# Mutating a minibinder against a four helix bundle protein

The target is a four helix bundle protein from Eubacteriales.

Target sequence: MAVYKSRRKDAAAQFVADARELRKATVRIARKFPASYKYVTTGPLLQLASEVYMNALKGNSIYVHKDMSERDYELRHRYLAAATASADALLGEITFCYELVDDGNNFFRNKEEYERTFQTWTTLANNALSRLRGVMDSDKRRWNGYMRDRKAKTP

Starting binder sequence: SRSIFLKFLRAIRFLNNPNADAEKRIEIVDALIEEVGKSDTPKSRRLISLLREIKEGIRVFDRAPEDKKSAAQARLDRLLSEALAVSQE

The predicted pose of the binder on its target:
Amino acid sequence: MAVYKSRRKDAAAQFVADARELRKATVRIARKFPASYKYVTTGPLLQLASEVYMNALKGNSIYVHKDMSERDYELRHRYLAAATASADALLGEITFCYELVDDGNNFFRNKEEYERTFQTWTTLANNALSRLRGVMDSDKRRWNGYMRDRKAKTP
Amino acid sequence: SRSIFLKFLRAIRFLNNPNADAEKRIEIVDALIEEVGKSDTPKSRRLISLLREIKEGIRVFDRAPEDKKSAAQARLDRLLSEALAVSQE
């Protein structure tokens, strides 16, 4: 009983935390790019990371419960879907940035730091994306159950 | 090493996508296994082992009932993160 409630609460909070960590990492890493990349990579990276976190926050502000309206379910879903889309795009943009600075990279102290940075950044994006998809699937299952329960109550 | 890491970065958006066609995801994993297999090192062998787990994970996801698919994909995503770390080593 208590373990079940604790696990559900922890899982519900984790997607916001993952999105927050992804945005923090993106800010730190994007600052290392030269000014000449400002509009090519830095701007898009920061925009995408902001969209992931802000839409996760907006989705999280709408609580999933058995009496929630369809309007609130759909609004939460749209925010989380927007966060998910931006996380997926950010993952692709991270790879694109890796390709651009492959030769003669002087943004980082050395090649090892560069490679480690992109591995950890990609992992953070992958974790956030995975978590968001999982929450959306859990929300859908809970919603479908609520609708079945409401139908049984009001024949 | 760097070539493998980049190939993994390019593949991850398809491999972590539960809406992607399972046969296409498996094709991508098989291509990675073939490329990693050109080297015979402890790293290459470990990465192939993880890639085989990932391939089986895709099959488990594909066969899973709807209420189990989210958990199956979450396990697959953890394997992908582990393989990503190994590919960078």
């Amino acid at each position: 009983m208590a373990v079940y409630k604790s696990r559900r609460k922890d899982a519900a909070a984790q997607f916001v935390a993952d999105a927050r960590e992804l945005r923090k990492a993106t800010v730190r890493i994007a600052r290392k790019f030269p000014a000449s990349y400002k509009y090519v990579t830095t701007g898009p990276l920061l925009q995408l990371a902001s969209e992931v976190y802000m839409n996760a926050l907006k989705g999280n502000s709408i609580y999933v419960h058995k009496d929630m309206s369809e309007r609130d379910y759909e609004l939460r879903h749209r925010y989380l879907a927007a966060a998910t889309a931006s996380a997926d795009a950010l993952l692709g943009e991270i790879t694109f940035c890796y390709e651009l600075v492959d030769d003669g990279n002087n943004f980082f102290r050395n090649k090892e730091e560069y490679e480690r940075t992109f591995q950890t950044w990609t992992t953070l994006a992958n974790n956030a994306l995975s978590r968001l998809r999982g929450v959306m699937d859990s929300d859908k299952r809970r919603w479908n159950g609520y609708m079945r329960d409401r139908k049984a109550k009001t024949p | 090493s760097r070539s493998i890491f980049l190939k993994f970065l390019r593949a991850i958006r398809f491999l972590n996508n539960p809406n992607a066609d399972a046969e296409k995801r498996i094709e991508i994993v098989d291509a990675l296994i073939e490329e990693v297999g050109k080297s015979d090192t402890p790293k290459s062998r470990r990465l192939i082992s993880l890639l085989r787990e990932i391939k089986e994970g895709i099959r488990v996801f594909d066969r899973a009932p709807e209420d189990k698919k989210s958990a199956a994909q979450a396990r697959l995503d953890r394997l992908l993160s582990e393989a990503l770390a190994v590919s960078q080593e």

All structures and effects on binding described here are computed estimates, untested by experiment.

## Round 1: Arg10 to Gln

Arg10, in the binder's first helix, forms a salt bridge with target Glu99. Introduced into this binder, Gln is predicted to be a roughly neutral change for binding. It hydrogen bonds to the same glutamate, suggesting that a polar partner suffices without a positive charge. The starting binder remains the working design.

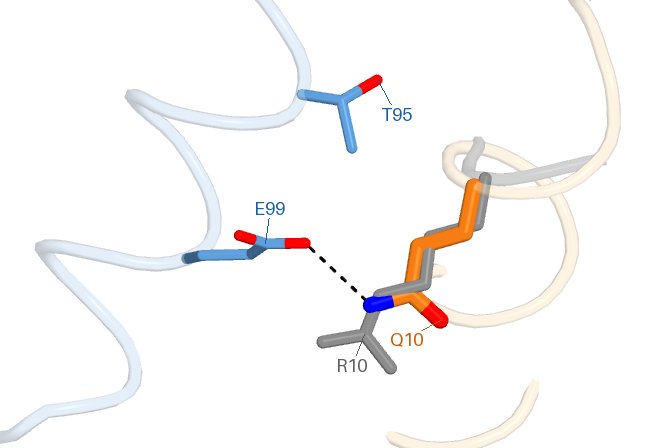
Arg10 to Gln beside target Thr95 and Glu99, with the old side chain gray, the new one orange and target residues blue. Each close-up shows one of several predicted models, with close polar atoms joined by dashes; the discussion ignores those that don't recur across predictions.

## Round 2: Leu6 to Asp, Ile12 to Leu, Asn17 to Gln

In helix 1, Leu6 rests against target Tyr98 and Glu99, and Ile12 against target Leu91, Thr122 and Asn126. Asn17, in a loop, grazes target Arg133. The predicted verdict on this variant is strongly destabilizing for binding. No reliable bound arrangement emerges. Placing Asp6 near the target's acidic Glu99 is a plausible cause, although the three mutations cannot be separated.

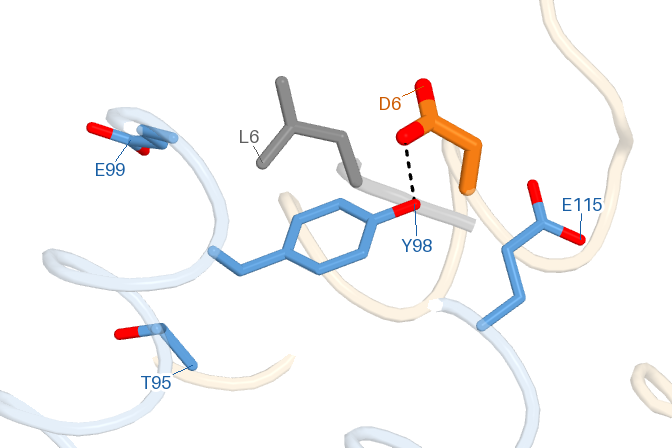
Leu6 to Asp, with target Thr95, Tyr98, Glu99 and Glu115.

## Round 3: Phe5 to Leu, Ile12 to Tyr, Asp77 to Ser

Phe5, in helix 1, nestles against target Tyr98, Phe118 and Gln119, while Ile12 lies farther along, by target Leu91. Asp77, in helix 4, hydrogen bonds to target Ser130. Per the model, these mutations probably impair recognition of the target severely. The binder's placement becomes uncertain. Losing an aromatic ring, crowding position 12 and shortening a polar side chain could each contribute.

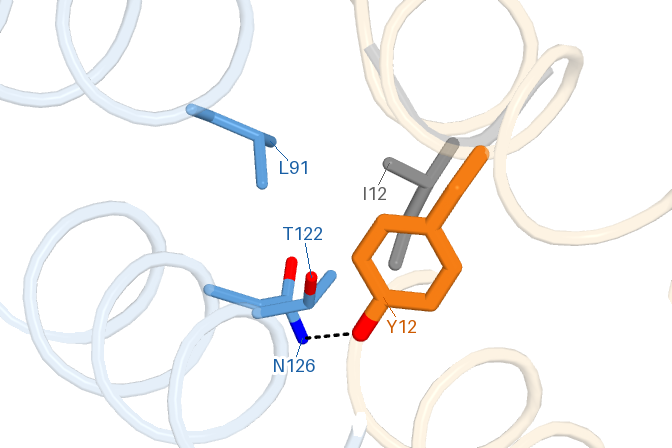
Ile12 to Tyr, with target Leu91, Thr122 and Asn126.

## Round 4: Leu6 to Asn

Leu6 covers part of target Tyr98 and Glu99. Following its mutation to Asn, the target is expected to be bound far more weakly than by the working design. The model settles on no dependable complex. Asn is uncharged, so repulsion is not needed to explain trouble here: both Asn and the earlier Asp remove a nonpolar surface that probably suits the tyrosine ring.

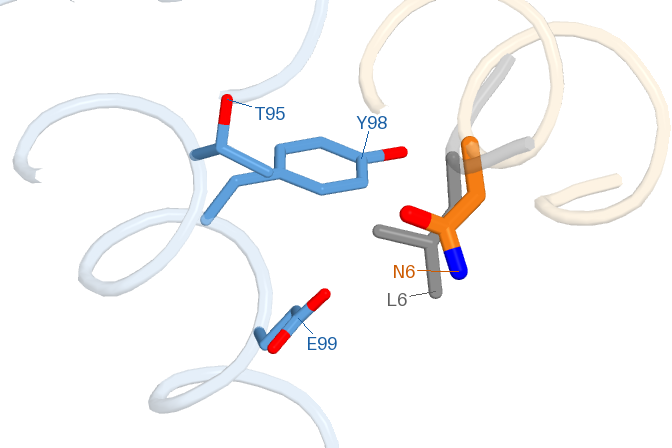
Leu6 to Asn, with target Thr95, Tyr98 and Glu99.

## Round 5: Phe5 to Thr

The ring of Phe5 spans target Tyr98, Phe118 and Gln119. With Thr in its place, predicted binding deteriorates sharply versus the working design. Thr5 reaches only Tyr98. Binder Ile12 and Ser81 also lose their contacts with target Asn126, while binder Gln88 gains a hydrogen bond to target Glu115. The large ring apparently fills this aromatic patch and helps seat the rest of the binder.

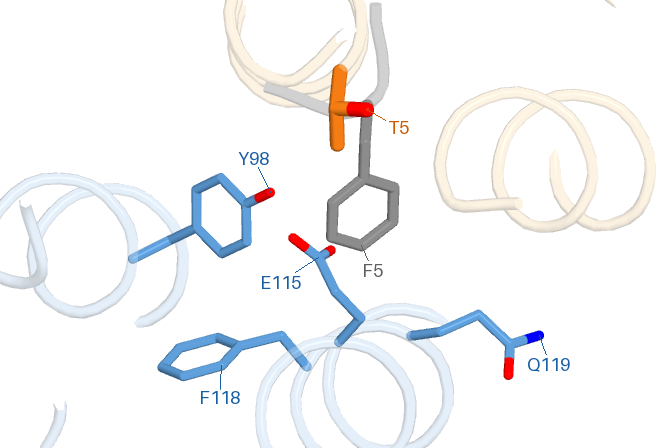
Phe5 to Thr, with target Tyr98, Glu115, Phe118 and Gln119.

## Round 6: Phe5 to Met, Asn19 to Gly, Asp77 to Glu

Phe5 occupies the target's aromatic patch, loop residue Asn19 has no lasting target contact, and Asp77 bonds to target Ser130. Introduced together, these mutations are a major predicted setback for binding. No trustworthy complex results. Flexible Met may substitute poorly for a flat ring, and Glu may overreach the serine, but neither effect is isolated.

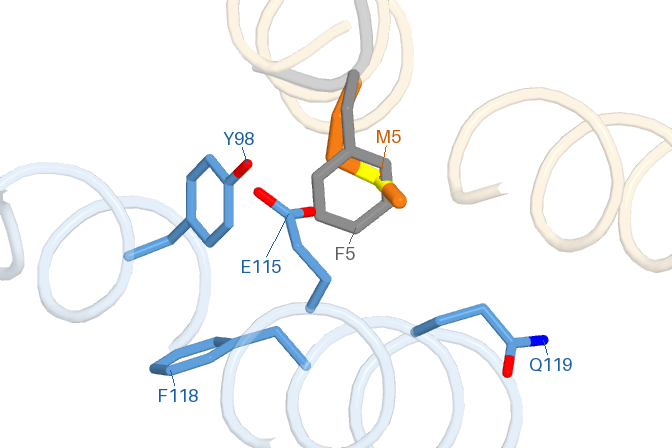
Phe5 to Met, with target Tyr98, Glu115, Phe118 and Gln119.

## Round 7: Asp77 to Leu

Asp77 both presses against target Ser130 and hydrogen bonds to it. The computed verdict on Leu is highly destabilizing for binding. The model cannot place this variant with confidence. Leu resembles Asp in shape, but its side chain cannot hydrogen bond, so this part of the target probably needs a polar partner.

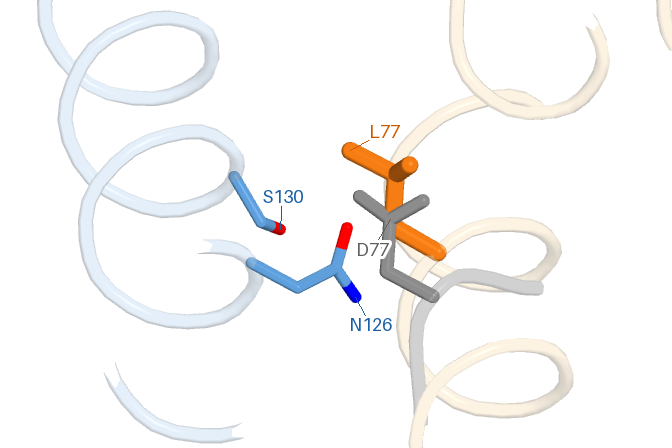
Asp77 to Leu, with target Asn126 and Ser130.

## Round 8: Arg2 to Lys, Leu9 to Asp, Asp77 to Ser

Arg2, near the binder's N-terminus, brushes target Tyr98, Asp102 and Glu115. Leu9, in helix 1, sits against target Thr95, Tyr98 and Thr122, and its backbone hydrogen bonds to Thr95. Asp77 pairs with target Ser130. According to the model, this combination probably weakens recognition greatly. The bound arrangement is unresolved. Burying a charge at position 9 is a likely cost, though the other mutations may share responsibility.

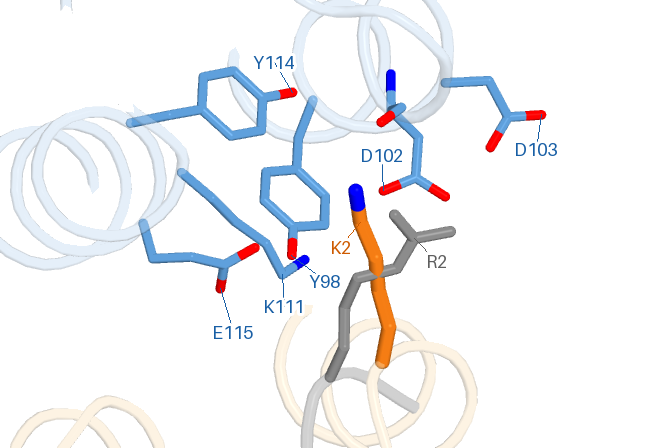
Arg2 to Lys, with the variant laid onto the earlier design's pose near target Tyr98, Asp102 and Glu115.

## Round 9: Leu76 to Ile

Leu76 lies in helix 4 and makes no persistent contact with the target. Following its mutation to Ile, the target is predicted to be bound better than by the working design. Ile76 also stays clear of the target, so direct contacts do not explain the gain; altered packing within the binder is one possibility. This variant becomes the working design.

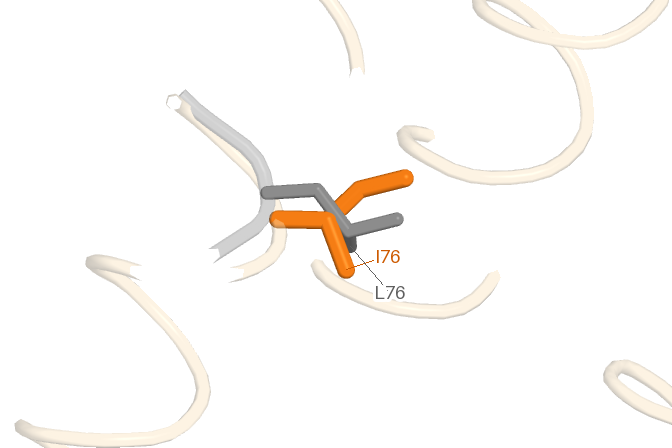
Leu76 to Ile, with no target residue close enough to be drawn.

## Round 10: Phe5 to Gln, Pro18 to Glu, Leu80 to Phe

Phe5 lies against target Tyr98, Phe118 and Gln119. Loop residue Pro18 leans on target Arg133, and Leu80, in helix 4, skims target Asn126. With all three mutated, computed binding falls far below that of the working design. No convincing complex forms in the model. Losing the Phe5 ring could be enough, as round 5 suggests, which leaves the effects of Glu18 and Phe80 unknown.

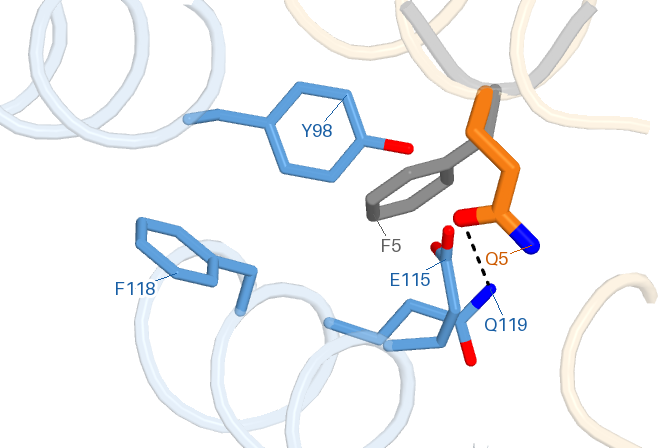
Phe5 to Gln, with target Tyr98, Glu115, Phe118 and Gln119.

## Round 11: Ile12 to Asn

In the working design, Ile12 touches target Leu91 and Asn126. Introduced into this binder, Asn is a predicted setback for binding. It hydrogen bonds to target Asn126 but leaves Leu91. Binder Leu9 loses its hold on target Thr95, and the backbone of binder Asp77 loses a bond to Asn126, although binder Arg13 gains packing against target Asp88. The new hydrogen bond apparently fails to repay the disturbance around it.

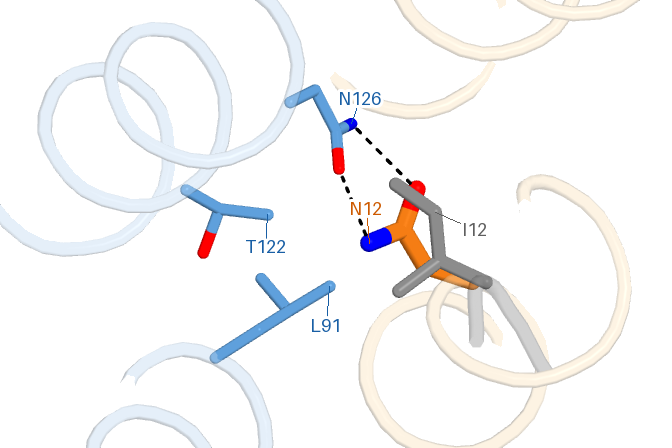
Ile12 to Asn, with target Leu91, Thr122 and Asn126.

## Round 12: Arg2 to Phe, Phe5 to Ile, Asp77 to Asn

Arg2 now lies against target Tyr98 and hydrogen bonds to the backbone of target Val101. Phe5 fills the aromatic patch, and Asp77 bonds to target Ser130 and, through its backbone, to Asn126. The modeled verdict is severely destabilizing for binding.

Phe2 finds no lasting contact. Ile5 touches target Tyr98 and Glu115 but misses Phe118 and Gln119, and binder Leu9 no longer packs against target Thr95. Asn77 keeps the Ser130 bond but loses the backbone one. Most losses fall in or near helix 1, making it the likelier source of trouble.

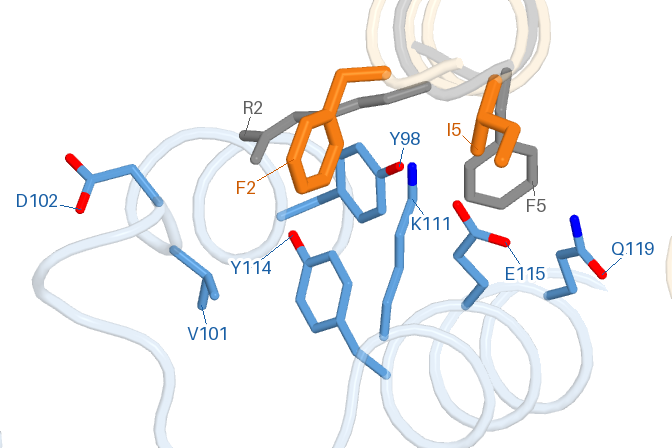
Phe5 to Ile and Arg2 to Phe, with target residues including Tyr98, Val101, Glu115 and Gln119.

## Round 13: Arg2 to Ile, Pro18 to Lys, Ala85 to Gln

Arg2 contacts target Tyr98 and Val101, Pro18 rests on target Arg133, and Ala85, in helix 4, just reaches target Gln119. Per the model, these mutations probably do great harm to recognition. The binder has no well-defined placement. Lys18 would exchange a rigid loop residue for a positive charge beside the target's arginine, a possible but unproven explanation.

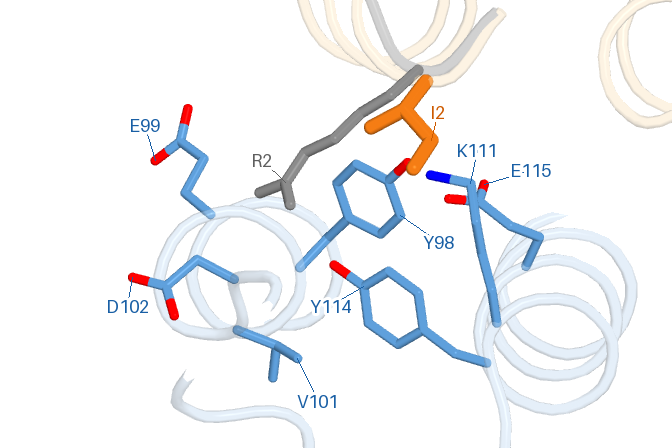
Arg2 to Ile, with the variant laid onto the earlier design's pose near target Tyr98, Val101 and Asp102.

## Round 14: Phe5 to His, Leu9 to Ile, Asp77 to Asn

Phe5 and Leu9 share target Tyr98, with Phe5 extending to Phe118 and Gln119, and Leu9 to Thr95 and Thr122. Asp77 bonds to target Asn126 and Ser130. Following these mutations, the target is expected to be bound much more poorly than by the working design.

His5 hydrogen bonds to target Glu115 and still touches Gln119, but leaves both aromatic residues. Ile9 loses Thr122 and the backbone bond to Thr95. Binder Ile12 parts from target Leu91, while binder Asn17 gains contact with target Arg133. Because Asn77 preserves the contacts of Asp, the lost nonpolar packing is the likelier cause.

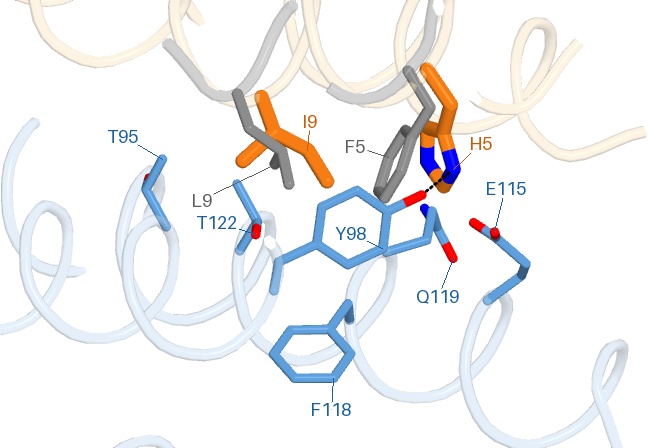
Phe5 to His and Leu9 to Ile, with target Thr95, Tyr98, Glu115, Phe118, Gln119 and Thr122.

## Round 15: Leu9 to Tyr

Leu9 fits among target Thr95, Tyr98 and Thr122. With Tyr here, predicted binding deteriorates steeply versus the working design. No credible complex is found, and the ring is probably too large for the space. Together with the Asp and Ile variants, this suggests a site that is selective for both shape and nonpolar character.

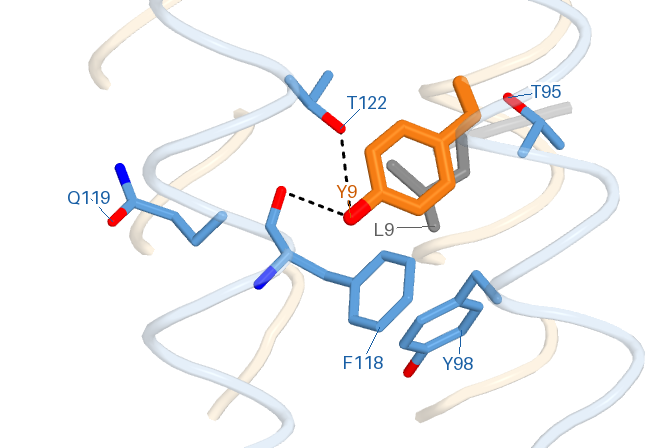
Leu9 to Tyr, with target Thr95, Tyr98, Phe118, Gln119 and Thr122.

## Round 16: Arg13 to Lys, Ser70 to Ala, Asp77 to Glu

Arg13, in helix 1, forms a salt bridge with target Asp88, hydrogen bonds to its backbone and lies across Leu91 and Gly92. In helix 4, Ser70 touches target Asp137, and Asp77 bonds to target Asn126 and Ser130. Introduced together, the mutations are a large predicted setback for binding. The bound geometry is uncertain. Lys keeps the charge but lacks arginine's forked hydrogen-bonding group, which may matter, as may either helix 4 mutation.

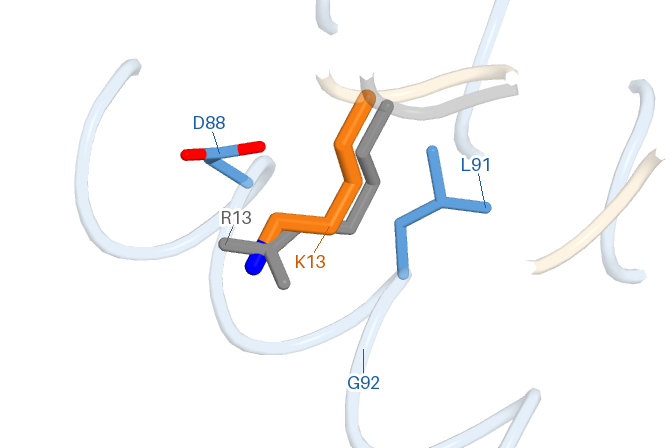
Arg13 to Lys, with target Asp88, Leu91 and Gly92.

## Round 17: Arg2 to Lys, Arg10 to Gln, Gln88 to Trp

Arg2 contacts target Tyr98 and Val101, and Arg10 pairs with target Glu99. Gln88, in the binder's C-terminal loop, rests against target Glu115 and Gln119. The predicted verdict is stabilizing for binding, and this variant becomes the working design.

Lys2 has no regular target contact, Gln10 hydrogen bonds to Glu99, and Trp88 only grazes Gln119. The backbones of binder Leu84 and Val86 gain hydrogen bonds to target Gln119. Meanwhile, binder Leu9 loses its backbone bond to target Thr95, and binder Ile12 releases target Leu91 and Asn126. Better seating of the C-terminus may explain the gain, but no single mutation can be credited.

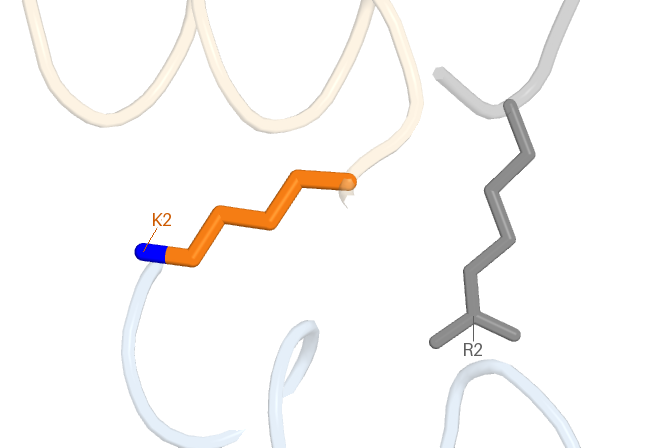
Arg2 to Lys, with the old binder laid onto the new pose and no target residue close enough to be drawn.

## Round 18: Val60 to Ala, Glu66 to Asp, Leu80 to Val

Val60, in helix 3, and Glu66, in helix 4, have no sustained target contacts, while Leu80 lightly touches target Asn126. Per the model, these mutations probably impair recognition. Ala60 stays away from the target, Asp66 brushes target Arg141, and Val80 still skims Asn126. These contacts do not explain the decline, though the smaller side chains may loosen the binder's own packing. The working design is unchanged.

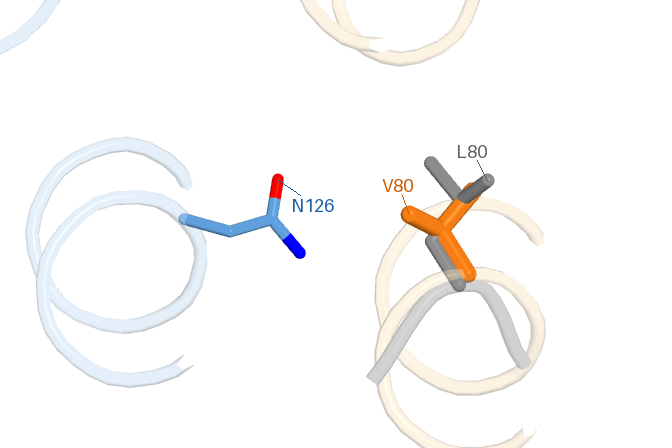
Leu80 to Val, with target Asn126.

## What the target wants from a binder

The best design is that of round 17, carrying Arg2 to Lys, Arg10 to Gln, Leu76 to Ile and Gln88 to Trp. It is predicted to bind far better than the starting binder, with a confidently modeled interface.

Final binder sequence: SKSIFLKFLQAIRFLNNPNADAEKRIEIVDALIEEVGKSDTPKSRRLISLLREIKEGIRVFDRAPEDKKSAAQARIDRLLSEALAVSWE

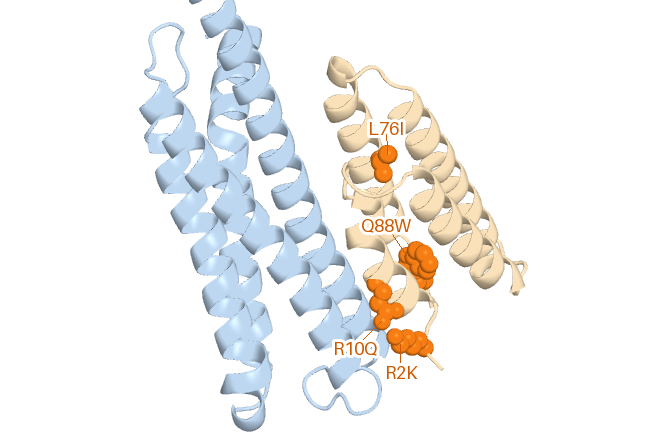
The final complex, with the target pale blue, the binder pale orange and the side chains that differ from the start as orange spheres.

On binder helix 1, the predictions favor a close-fitting nonpolar cluster around target Tyr98: Phe at position 5, reaching target Phe118, and Leu at positions 6 and 9. Ile is preferred to Asn at position 12, although its contacts do not persist in the final design. Position 10 accepts Arg or Gln opposite target Glu99. Arg13 holds target Asp88, while binder Asn16 and Pro18 meet target Arg133, though none of these three is mutated alone.

On helix 4, the predictions favor polar partners: Asp77 for target Ser130, and Ser81, never mutated, for target Asn126 and Asn127. Binder Leu84 covers target Thr122 and Thr123, and its backbone joins that of Val86 in bonding to target Gln119. Ile is favored at position 76, away from the interface, and Lys2 and Trp88 are supported only in combination with Gln10.

The modeled results argue against a small or polar residue at position 5, a polar one at 6 or 12, a bulky ring at 9 and a nonpolar side chain at 77. At positions 5 and 12, variants that trade nonpolar packing for a new hydrogen bond are predicted to bind less well.